The target was YgaC, an uncharacterized protein from Escherichia coli O6:H1. Its binding site centred on a β-strand, flanked by one face of a helix and by several loops, and the binder was an antibody Fv made of a heavy and a light variable domain. Every structure and every effect on binding described here was predicted by computation, and none was measured.

Target sequence: MYLRPDEVARVLEKVGFTVDVVTQKAYGYRRGENYVYVNREARMGRTALVIHPTLKERSSTLAEPASDIKTCDHYQQFPLYLAGERHEHYGIPHGFSSRVALERYLNGLFGEAS

Starting Fv: VH: QVQLQESGPGLVKPSETLSLTCTVSGFPFSGYSKHWVRQAPGKGLEWLGVIYPDGNTLYNTPFTSRLTISVDTSKNQFSLKLSSVTAADTAVYYCARGKGATADHWGQGTLVTVSS VL: EIVLTQSPDFQSVTPKEKVTITCRASQSVLSILHWYQQKPDQSPKLLIKHAKTLESGIPSRFSGSGSGTDFTLTINSLEAEDAATYYCQQIFDNSFTFGQGTKLEIK

Structure prediction before any mutation:
């Protein structure tokens, strides 16, 4: 079972991310220069975490992404996906099965909070 | 400077439709969510609904059958219609704009009285 | 439906004192909770968003804390102009519920 969107958000807050924006499709979370989205439409929680595309390669040393990209017009802190017809914003989706695994991944990717 | 102003009749008869307009200026109209909130005399705040930039609406559950929120982008206006009103709908009605679900600027409010 | 319960309903306060207002949610709303100030005969004004973030233009004597179900608004050195009713609001679910309000009056 993957963590639900609200469970992913809870872990983000635990590791020092602060909610920046709430929409019907997304939570936007910030810690310093780092930004992530939580996909509120993720079915069964599968791909709820969405990271910035520039982190894709570094992230792949820590966890396999759930799919190649996730597009959403609400991910406004992320770049536009210009290869698609709609030119929506995009990120790299991940799913995690435990809060401990997610916390370890976030610390590995973004460093531990002070 | 961000401005929102409610307008419409101050008196509405029971069973009729309450209709209000919010006229806005000082911000990009299409890029913000638009909210309606009300406050009965001497009571607390009650959120009614929102229309998001993509046109999706969300209404507070008690109002889903009676409430319509719409926009007129050419006039920088959004509106509220509440059908089948009773004395319980007497309140000050506020419009507000928001970033996502967060209402960060509010109008002055307009009192609507539902009375025979 | 998420219910927000504020405490106290009413408080008579002396200038320069520290004032604490609480908001309790019937279920977790994470940190997705706002505080508003409404002075007499005025519209509500956003003070604090997302539990802790002070809105631009709001004096630093205001602060917010909490997450999950228990939240606090603090006014560190009350001023006469802070006489108002304060509301918490959650936007975690689609009901956007407000607390019942806390009225502060100056002695």
């Amino acid at each position: 079972m993957y963590l639900r969107p609200d469970e992913v958000a809870r872990v983000l807050e635990k590791v020092g991310f602060t909610v920046d924006v709430v929409t019907q499709k997304a939570y936007g979370y910030r810690r310093g220069e780092n930004y992530v989205y939580v996909n509120r439409e993720a079915r069964m929680g599968r791909t709820a975490l969405v990271i910035h595309p520039t982190l894709k390669e570094r992230s792949s040393t820590l966890a396999e992404p759930a799919s190649d990209i996730k597009t959403c017009d609400h991910y406004q802190q992320f770049p536009l996906y210009l290869a698609g017809e709609r030119h929506e914003h995009y990120g790299i989706p991940h799913g995690f099965s435990s809060r401990v695994a997610l916390e370890r991944y976030l610390n590995g990717l973004f460093g531990e909070a002070s | 400077q961000v401005q929102l102003q409610e307008s419409g009749p101050g008196l509405v008869k029971p069973s009729e439709t309450l209709s209000l307009t919010c006229t806005v200026s000082g911000f990009p109209f299409s890029g913000y969510s638009k909210h309606w909130v009300r406050q009965a005399p001497g009571k607390g705040l009650e959120w009614l609904g929102v229309i998001y930039p993509d046109g999706n609406t969300l209404y507070n559950t008690p109002f889903t059958s009676r409430l319509t929120i719409s926009v007129d982008t050419s006039k920088n206006q959004f509106s509220l219609k509440l059908s089948s009103v009773t004395a319980a709908d007497t309140a000050v009605y506020y419009c507000a704009r928001g970033k996502g679900a967060t209402a960060d600027h509010w109008g002055q409010g307009t009192l609507v009285t539902v009375s025979s | 439906e998420i219910v927000l319960t504020q405490s106290p309903d009413f408080q008579s306060v002396t200038p320069k004192e520290k004032v604490t207002i609480t908001c309790r949610a019937s279920q977790s709303v994470l940190s997705i909770l706002h505080w508003y100030q409404q002075k007499p005969d005025q519209s509500p004004k956003l003070l604090i968003k997302h539990a802790k973030t002070l809105e631009s233009g709001i004096p630093s004597r205001f602060s917010g804390s909490g997450s999950g179900t228990d939240f606090t608004l603090t006014i560190n050195s009350l001023e006469a102009e802070d006489a108002a009713t304060y509301y918490c609001q959650q936007i975690f679910d689609n009901s956007f519920t407000f607390g019942q309000g806390t009225k502060l009056e100056i002695k």

Binder residues carry the prefix H: or L: for the heavy or light chain, and residues without a prefix belong to the target. Numbering is sequential along each chain and follows no antibody scheme.

In the starting model, H:Ala101 of CDR-H3 formed a backbone-to-backbone hydrogen bond with Val22 of the strand. L:Ile32, L:His50 and L:Ile91 gathered around the same strand, while L:Leu30, L:Ser31 and L:Phe92 met the helix. In CDR-H2, H:Tyr52 rested against Gln24, and H:Asp54 lay near the like charge of Asp73. This Fv was the first baseline, meaning the best sequence so far, from which each new design was made and against which it was judged.

Design 1 changed H:Tyr52 to Phe, H:Ala101 to Ser and L:Thr53 to Lys, and it scored far below the baseline. The first two positions had touched Gln24 and Val22, whereas L:Thr53 in CDR-L2 had no stable contact. The mutant could not be placed reliably on the target, so there were no trustworthy new contacts to show which mutation mattered.

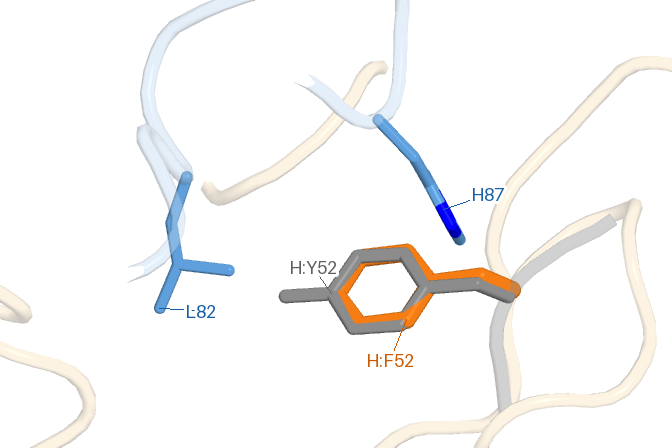
H:Tyr52 to Phe near Leu82 and His87, with the old binder overlaid on the new pose, the old side chain in gray, the new one in orange and target residues in blue. These views use one predicted model apiece and draw its polar contacts as dashes; the text goes by what most predictions agree on, which may be fewer bonds.

Design 2 mutated L:His50 to Leu, and the predicted effect was probably negative. This CDR-L2 histidine had hydrogen-bonded to the backbone of Val19 and lain against Val19 and Asp20. A leucine side chain offers bulk but no hydrogen bond, which may explain why the binding pose became uncertain.

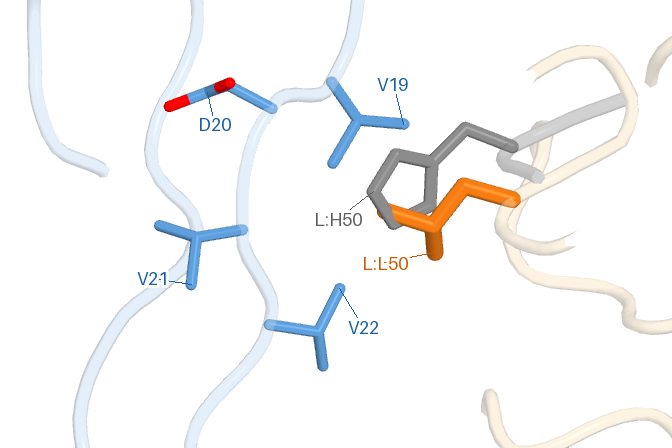
L:His50 to Leu beside Val19, Asp20, Val21 and Val22.

Design 3 combined H:Lys34 to Tyr with H:Tyr52 to Phe, and the modelled interface deteriorated sharply. H:Lys34 in CDR-H1 had made no lasting contact, so only position 52, against Gln24, had been directly engaged. No dependable pose emerged, and an indirect effect of the new tyrosine could not be excluded.

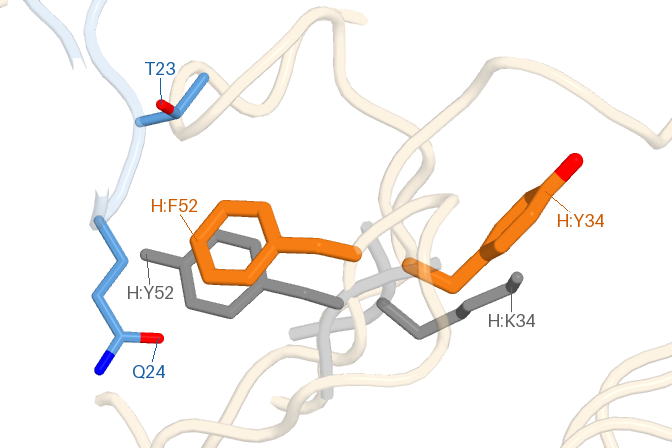
H:Tyr52 to Phe and H:Lys34 to Tyr, shown with Thr23 and Gln24.

Design 4 carried H:Tyr52 to Phe alone and scored far below the baseline. Removing the hydroxyl from the ring beside Gln24 was thus enough to unsettle the starting complex, and could have accounted for designs 1 and 3. The contacts did not explain why, since the hydroxyl had shown no hydrogen bond to the target.

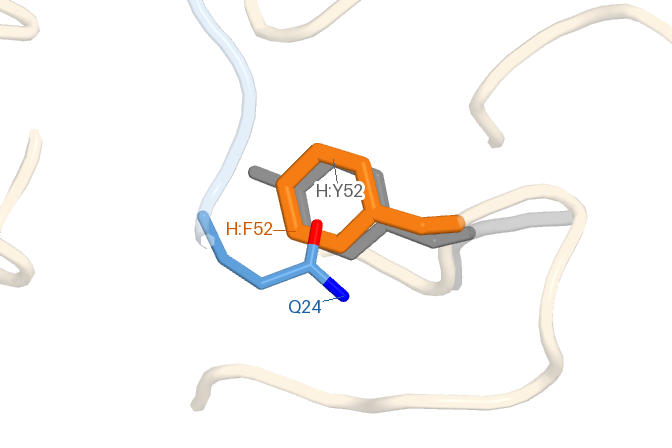
H:Tyr52 to Phe next to Gln24.

In design 5, H:Asn56 to Thr, L:His50 to Lys and L:Phe92 to Asp had a strongly negative predicted effect. H:Asn56 in CDR-H2 had only grazed Gln24, but L:His50 had bonded to the strand, and L:Phe92 in CDR-L3 had leaned on Asp6 while its backbone bonded to Arg40. An aspartate facing Asp6 might have been repelled, although three mutations and an unresolved pose left the cause open.

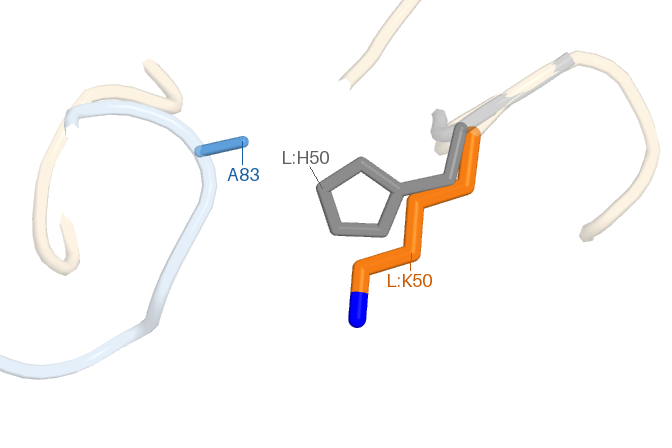
L:His50 to Lys near Ala83, with the old binder overlaid on the new pose.

Design 6 changed H:Tyr52 to Leu and L:His50 to Asn, and the modelled interface deteriorated greatly. Both mutations replaced a ring with a smaller side chain, one at Gln24 and the other at Val19 and Asp20. Lost packing was a plausible cause, but the model gave no credible arrangement in which to check it.

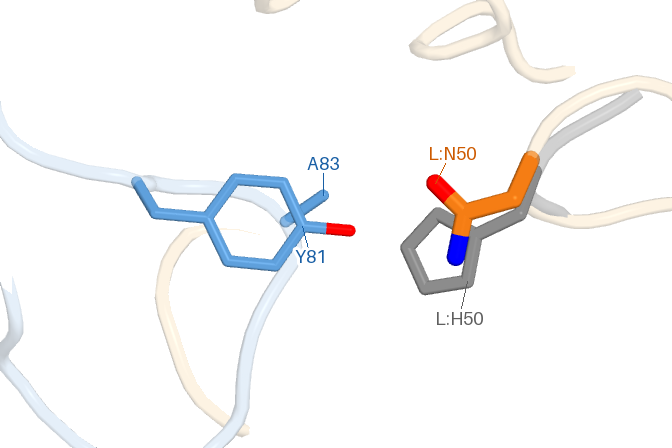
L:His50 to Asn near Tyr81 and Ala83, with the old binder overlaid on the new pose.

Design 7, with L:Leu30 to Asn and L:Ser31 to Asn, scored far below the baseline. These CDR-L1 neighbours had held the helix, the leucine lying against Ala9 and Arg10 and the serine bonding to Glu13 through both backbone and side chain. The Fv no longer had a well-defined position, perhaps because asparagine reproduced neither the nonpolar surface of leucine nor the short reach of serine.

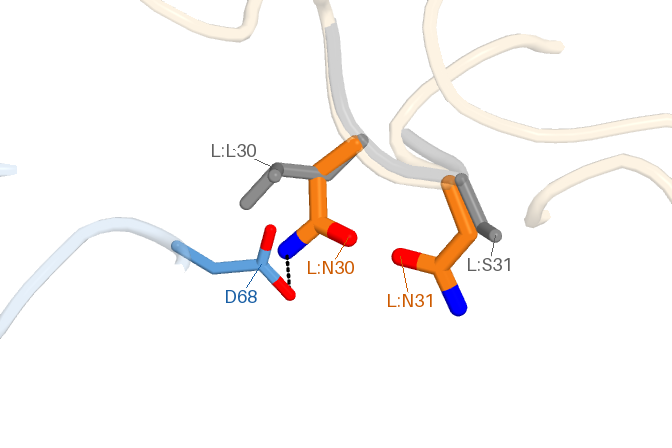
L:Leu30 to Asn and L:Ser31 to Asn near Asp68, with the old binder overlaid on the new pose.

Design 8 paired H:Tyr52 to Phe with L:Lys52 to Asn, and the predicted effect was strongly negative. The CDR-L2 lysine had no regular partner on the target, and the pose was again doubtful. Design 4 suggested that the mutation beside Gln24 was sufficient cause, and the light-chain change did not rescue it.

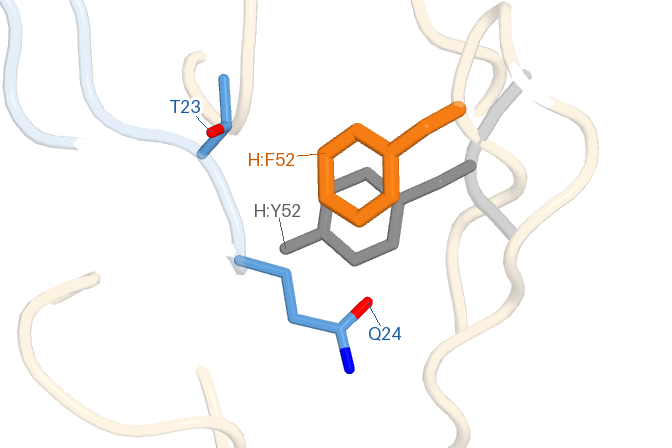
H:Tyr52 to Phe with Thr23 and Gln24.

Design 9 introduced L:Leu30 to Tyr, L:Ile32 to Val and L:Ile91 to Tyr, and the modelled interface deteriorated severely. L:Leu30 had met the helix, L:Ile32 had covered Val19, Val22 and Tyr27, and L:Ile91 in CDR-L3 had touched Val22. Adding two large rings while shortening another side chain may have spoiled this hydrophobic fit, though the new placement was too uncertain to tell.

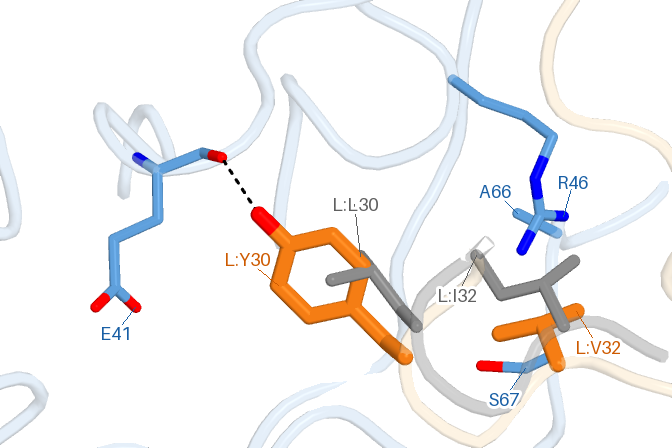
L:Ile32 to Val and L:Leu30 to Tyr near Glu41, Arg46, Ala66 and Ser67, with the old binder overlaid on the new pose.

Design 10 introduced H:Lys99 to Tyr and L:Ile32 to Met, and it scored far above the baseline. The CDR-H3 lysine had made no persistent contact, whereas the tyrosine hydrogen-bonded to Asp20 and lay against Asp20 and Val21. The flexible methionine kept the contacts with Val22 and Tyr27, though in this model it missed Val19. Wider coverage of the strand was a likely reason for the gain, but neither mutation was tested alone. Both entered the new baseline.

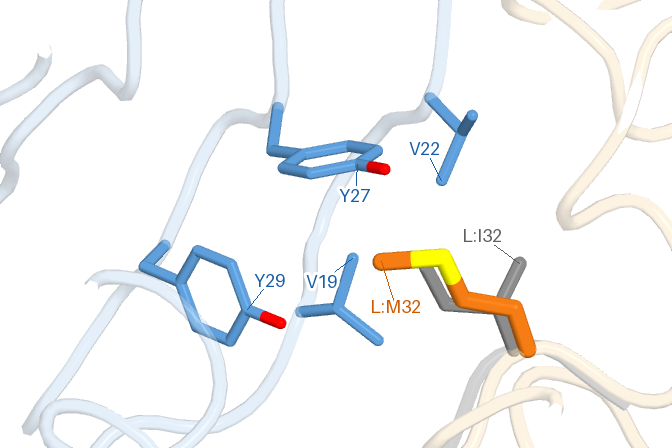
L:Ile32 to Met among Val19, Val22, Tyr27 and Tyr29.

Design 11 changed H:Tyr52 to Phe and H:Ala103 to Pro, with a negative predicted effect. H:Tyr52 had by now reached Thr23, Gln24 and His74, and phenylalanine kept only the first two. H:Leu58 gained contact with Gln24 and L:Leu30 with Ala9, but H:Tyr99 and L:His50 both lost hold of Asp20. Position 103 had no steady contact in either form, so proline may have acted by reshaping CDR-H3. Neither mutation was kept.

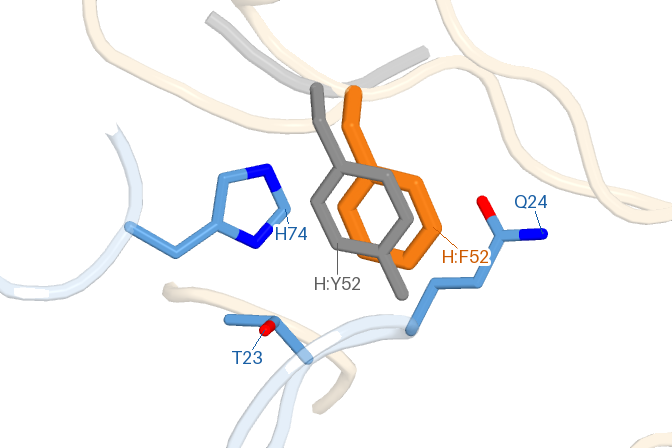
H:Tyr52 to Phe with Thr23, Gln24 and His74.

Design 12, carrying H:Ser30 to Thr and H:Tyr99 to Arg, scored about level with the baseline. Position 30 in CDR-H1 stayed out of the interface. The arginine formed a salt bridge with Asp20, bonded to its backbone and still lay against Val21, so a long cationic side chain apparently could stand in for tyrosine. The light chain gained contacts at Ala9 and Glu13, while H:Tyr52 lost Thr23, H:Asp54 lost His74 and L:His50 lost Asp20. The baseline was unchanged.

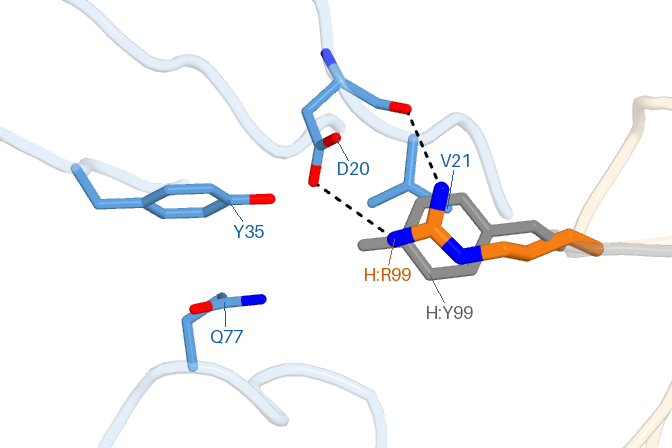
H:Tyr99 to Arg with Asp20, Val21, Tyr35 and Gln77.

Design 13 combined H:Tyr52 to Phe, H:Asn56 to Asp and L:Asp93 to Ser, and the modelled interface improved. Where the asparagine had merely brushed Gln24 and Lys25, aspartate made a hydrogen bond to the former and a salt bridge to the latter. Phenylalanine retained Thr23 and Gln24 but not His74, L:His50 slipped off Asp20, and position 93 in CDR-L3 remained unengaged. The new charge pair was the most plausible source of the gain, although it was not isolated. All three mutations were carried forward, including one that had been very damaging alone in the starting Fv, a reminder that a mutation must be judged in its background.

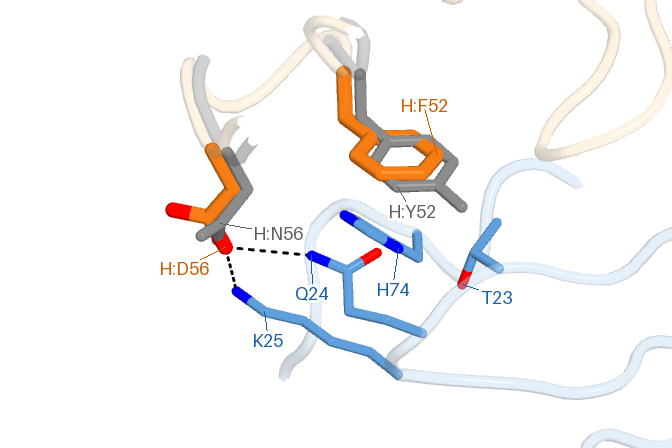
H:Tyr52 to Phe and H:Asn56 to Asp with Thr23, Gln24, Lys25 and His74.

Design 14 mutated H:Ala101 to Ser, and the predicted effect was slightly positive. Serine preserved the backbone pairing and packing with Val22, and its hydroxyl added a hydrogen bond to the backbone of that residue. L:His50 also regained Asp20. A small polar side chain seemed to suit the exposed strand backbone, and this design became the baseline.

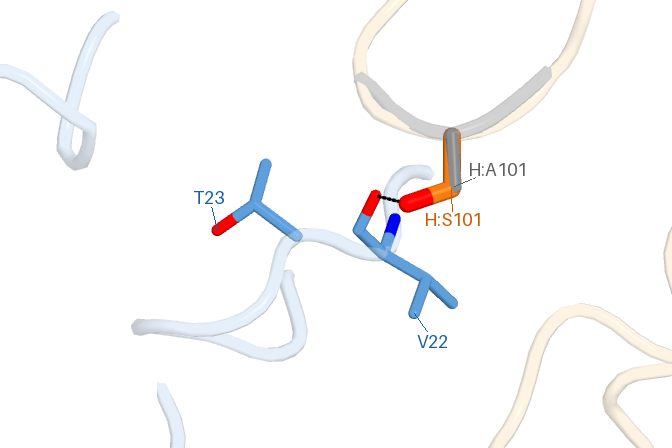
H:Ala101 to Ser beside Val22 and Thr23.

Design 15 changed L:Ile91 to Phe and scored far below the baseline. Isoleucine had rested on Val22, and with phenylalanine the complex could not be modelled with confidence. The space probably could not accommodate an aromatic ring, a reading consistent with the tyrosine tried there in design 9.

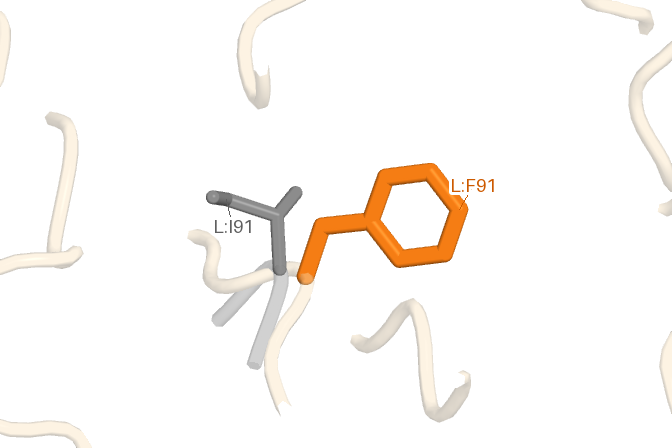
L:Ile91 to Phe, with the old binder overlaid on the new pose and no target residue near enough to be drawn.

In design 16, which made the mutations H:Phe52 to Asn, H:Gly100 to Ile and H:Ser101 to His, the modelled interface deteriorated sharply. In the baseline, H:Phe52 had contacted Thr23, Gln24 and His74, H:Gly100 had skimmed Val21 to Thr23, and H:Ser101 had bonded to Val22. Larger side chains may have pushed CDR-H3 off the strand, but no reliable pose was available, and the lost ring could also have contributed.

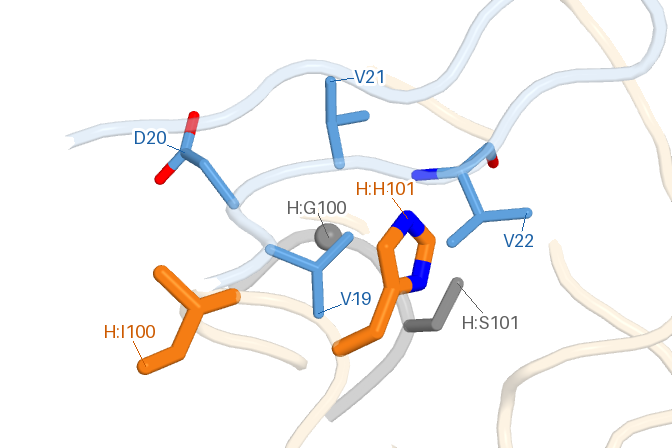
H:Ser101 to His and H:Gly100 to Ile near Val19, Asp20, Val21 and Val22, with the old binder overlaid on the new pose.

Design 17 paired H:Tyr99 to Pro with L:Met32 to Ile, and the predicted effect was strongly negative. Tyrosine had engaged Asp20 and Val21, and methionine had come to cover Val19 as well as Val22 and Tyr27. Proline lacks a hydrogen-bonding side chain and constrains the backbone, which may have caused the loss of a defined pose. Isoleucine had fitted the starting complex, but its share in this result was unknown.

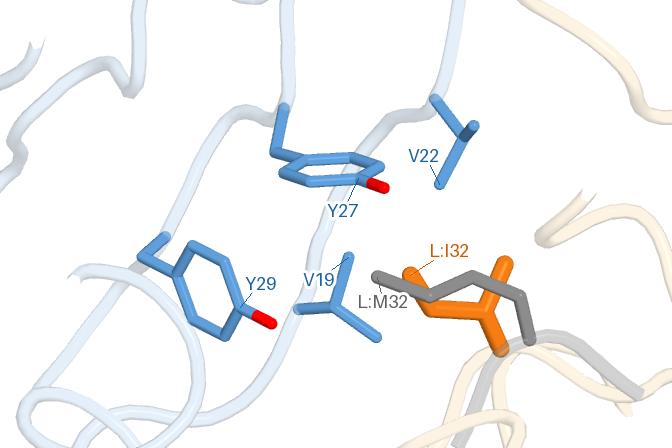
L:Met32 to Ile among Val19, Val22, Tyr27 and Tyr29.

Design 18 changed H:Phe52 to Gln and H:Tyr99 to His, and the predicted effect was roughly neutral. Glutamine made only glancing contact with Thr23, Gln24 and His74, and histidine just reached Val21. The salt bridge from H:Asp54 to Lys25 and the packing of H:Ser101 against Val22 disappeared, while H:Asp56 switched its hydrogen bond from Gln24 to His74 and the backbone of L:Ser31 bonded to Glu13. The contacts did not readily explain why so many losses cost so little. The baseline was retained.

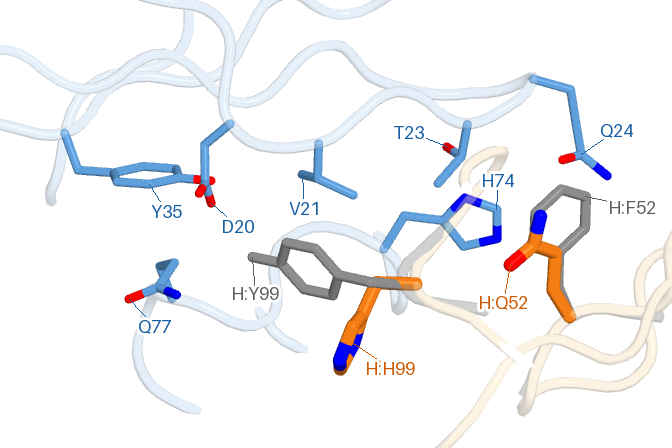
H:Phe52 to Gln and H:Tyr99 to His with Asp20, Val21, Thr23, Gln24 and His74.

The best sequence overall was design 14, which scored far above the starting Fv and had a confidently predicted interface. It carried H:Tyr52 to Phe, H:Asn56 to Asp, H:Lys99 to Tyr, H:Ala101 to Ser, L:Ile32 to Met and L:Asp93 to Ser.

Final Fv: VH: QVQLQESGPGLVKPSETLSLTCTVSGFPFSGYSKHWVRQAPGKGLEWLGVIFPDGDTLYNTPFTSRLTISVDTSKNQFSLKLSSVTAADTAVYYCARGYGSTADHWGQGTLVTVSS VL: EIVLTQSPDFQSVTPKEKVTITCRASQSVLSMLHWYQQKPDQSPKLLIKHAKTLESGIPSRFSGSGSGTDFTLTINSLEAEDAATYYCQQIFSNSFTFGQGTKLEIK

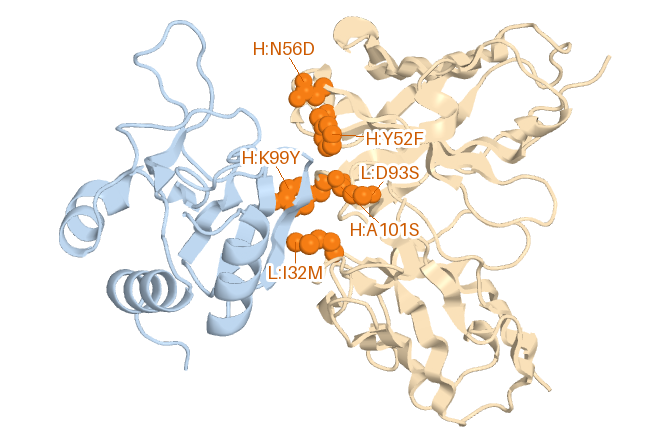
The whole final complex, with the target in pale blue, the binder in pale orange and the side chains that differ from the start as orange spheres.

The predictions favored a binder that followed the strand from Val19 to Thr23 closely. In CDR-H3, this meant a side chain at H:99 able to reach Asp20 and Val21, such as tyrosine or arginine, although histidine was tolerated in one combination. It also meant small residues next to it, with glycine at H:100 and serine slightly preferred to alanine at H:101. From the light chain, the favored arrangement placed the nonaromatic, hydrophobic L:Met32 and L:Ile91 around Val22, with L:His50 bonding to the backbone of Val19.

On one flank, the models favored the acidic H:Asp54 and H:Asp56 facing Lys25, with H:Phe52 and H:Leu58 against Gln24. On the other, they retained L:Leu30 against Asp6, Arg10 and Tyr27, L:Ser31 bonded to Glu13, and L:Phe92 against Asp6 with its backbone bonded to Arg40.

The predictions argued most directly against an aromatic ring at L:91, against removing the H:Tyr52 hydroxyl in the starting background and, less certainly, against replacing L:His50. On the weaker evidence of combined mutations, they also disfavored bulk at H:100 and H:101, proline in CDR-H3, asparagines at L:30 and L:31, and an acidic side chain facing Asp6.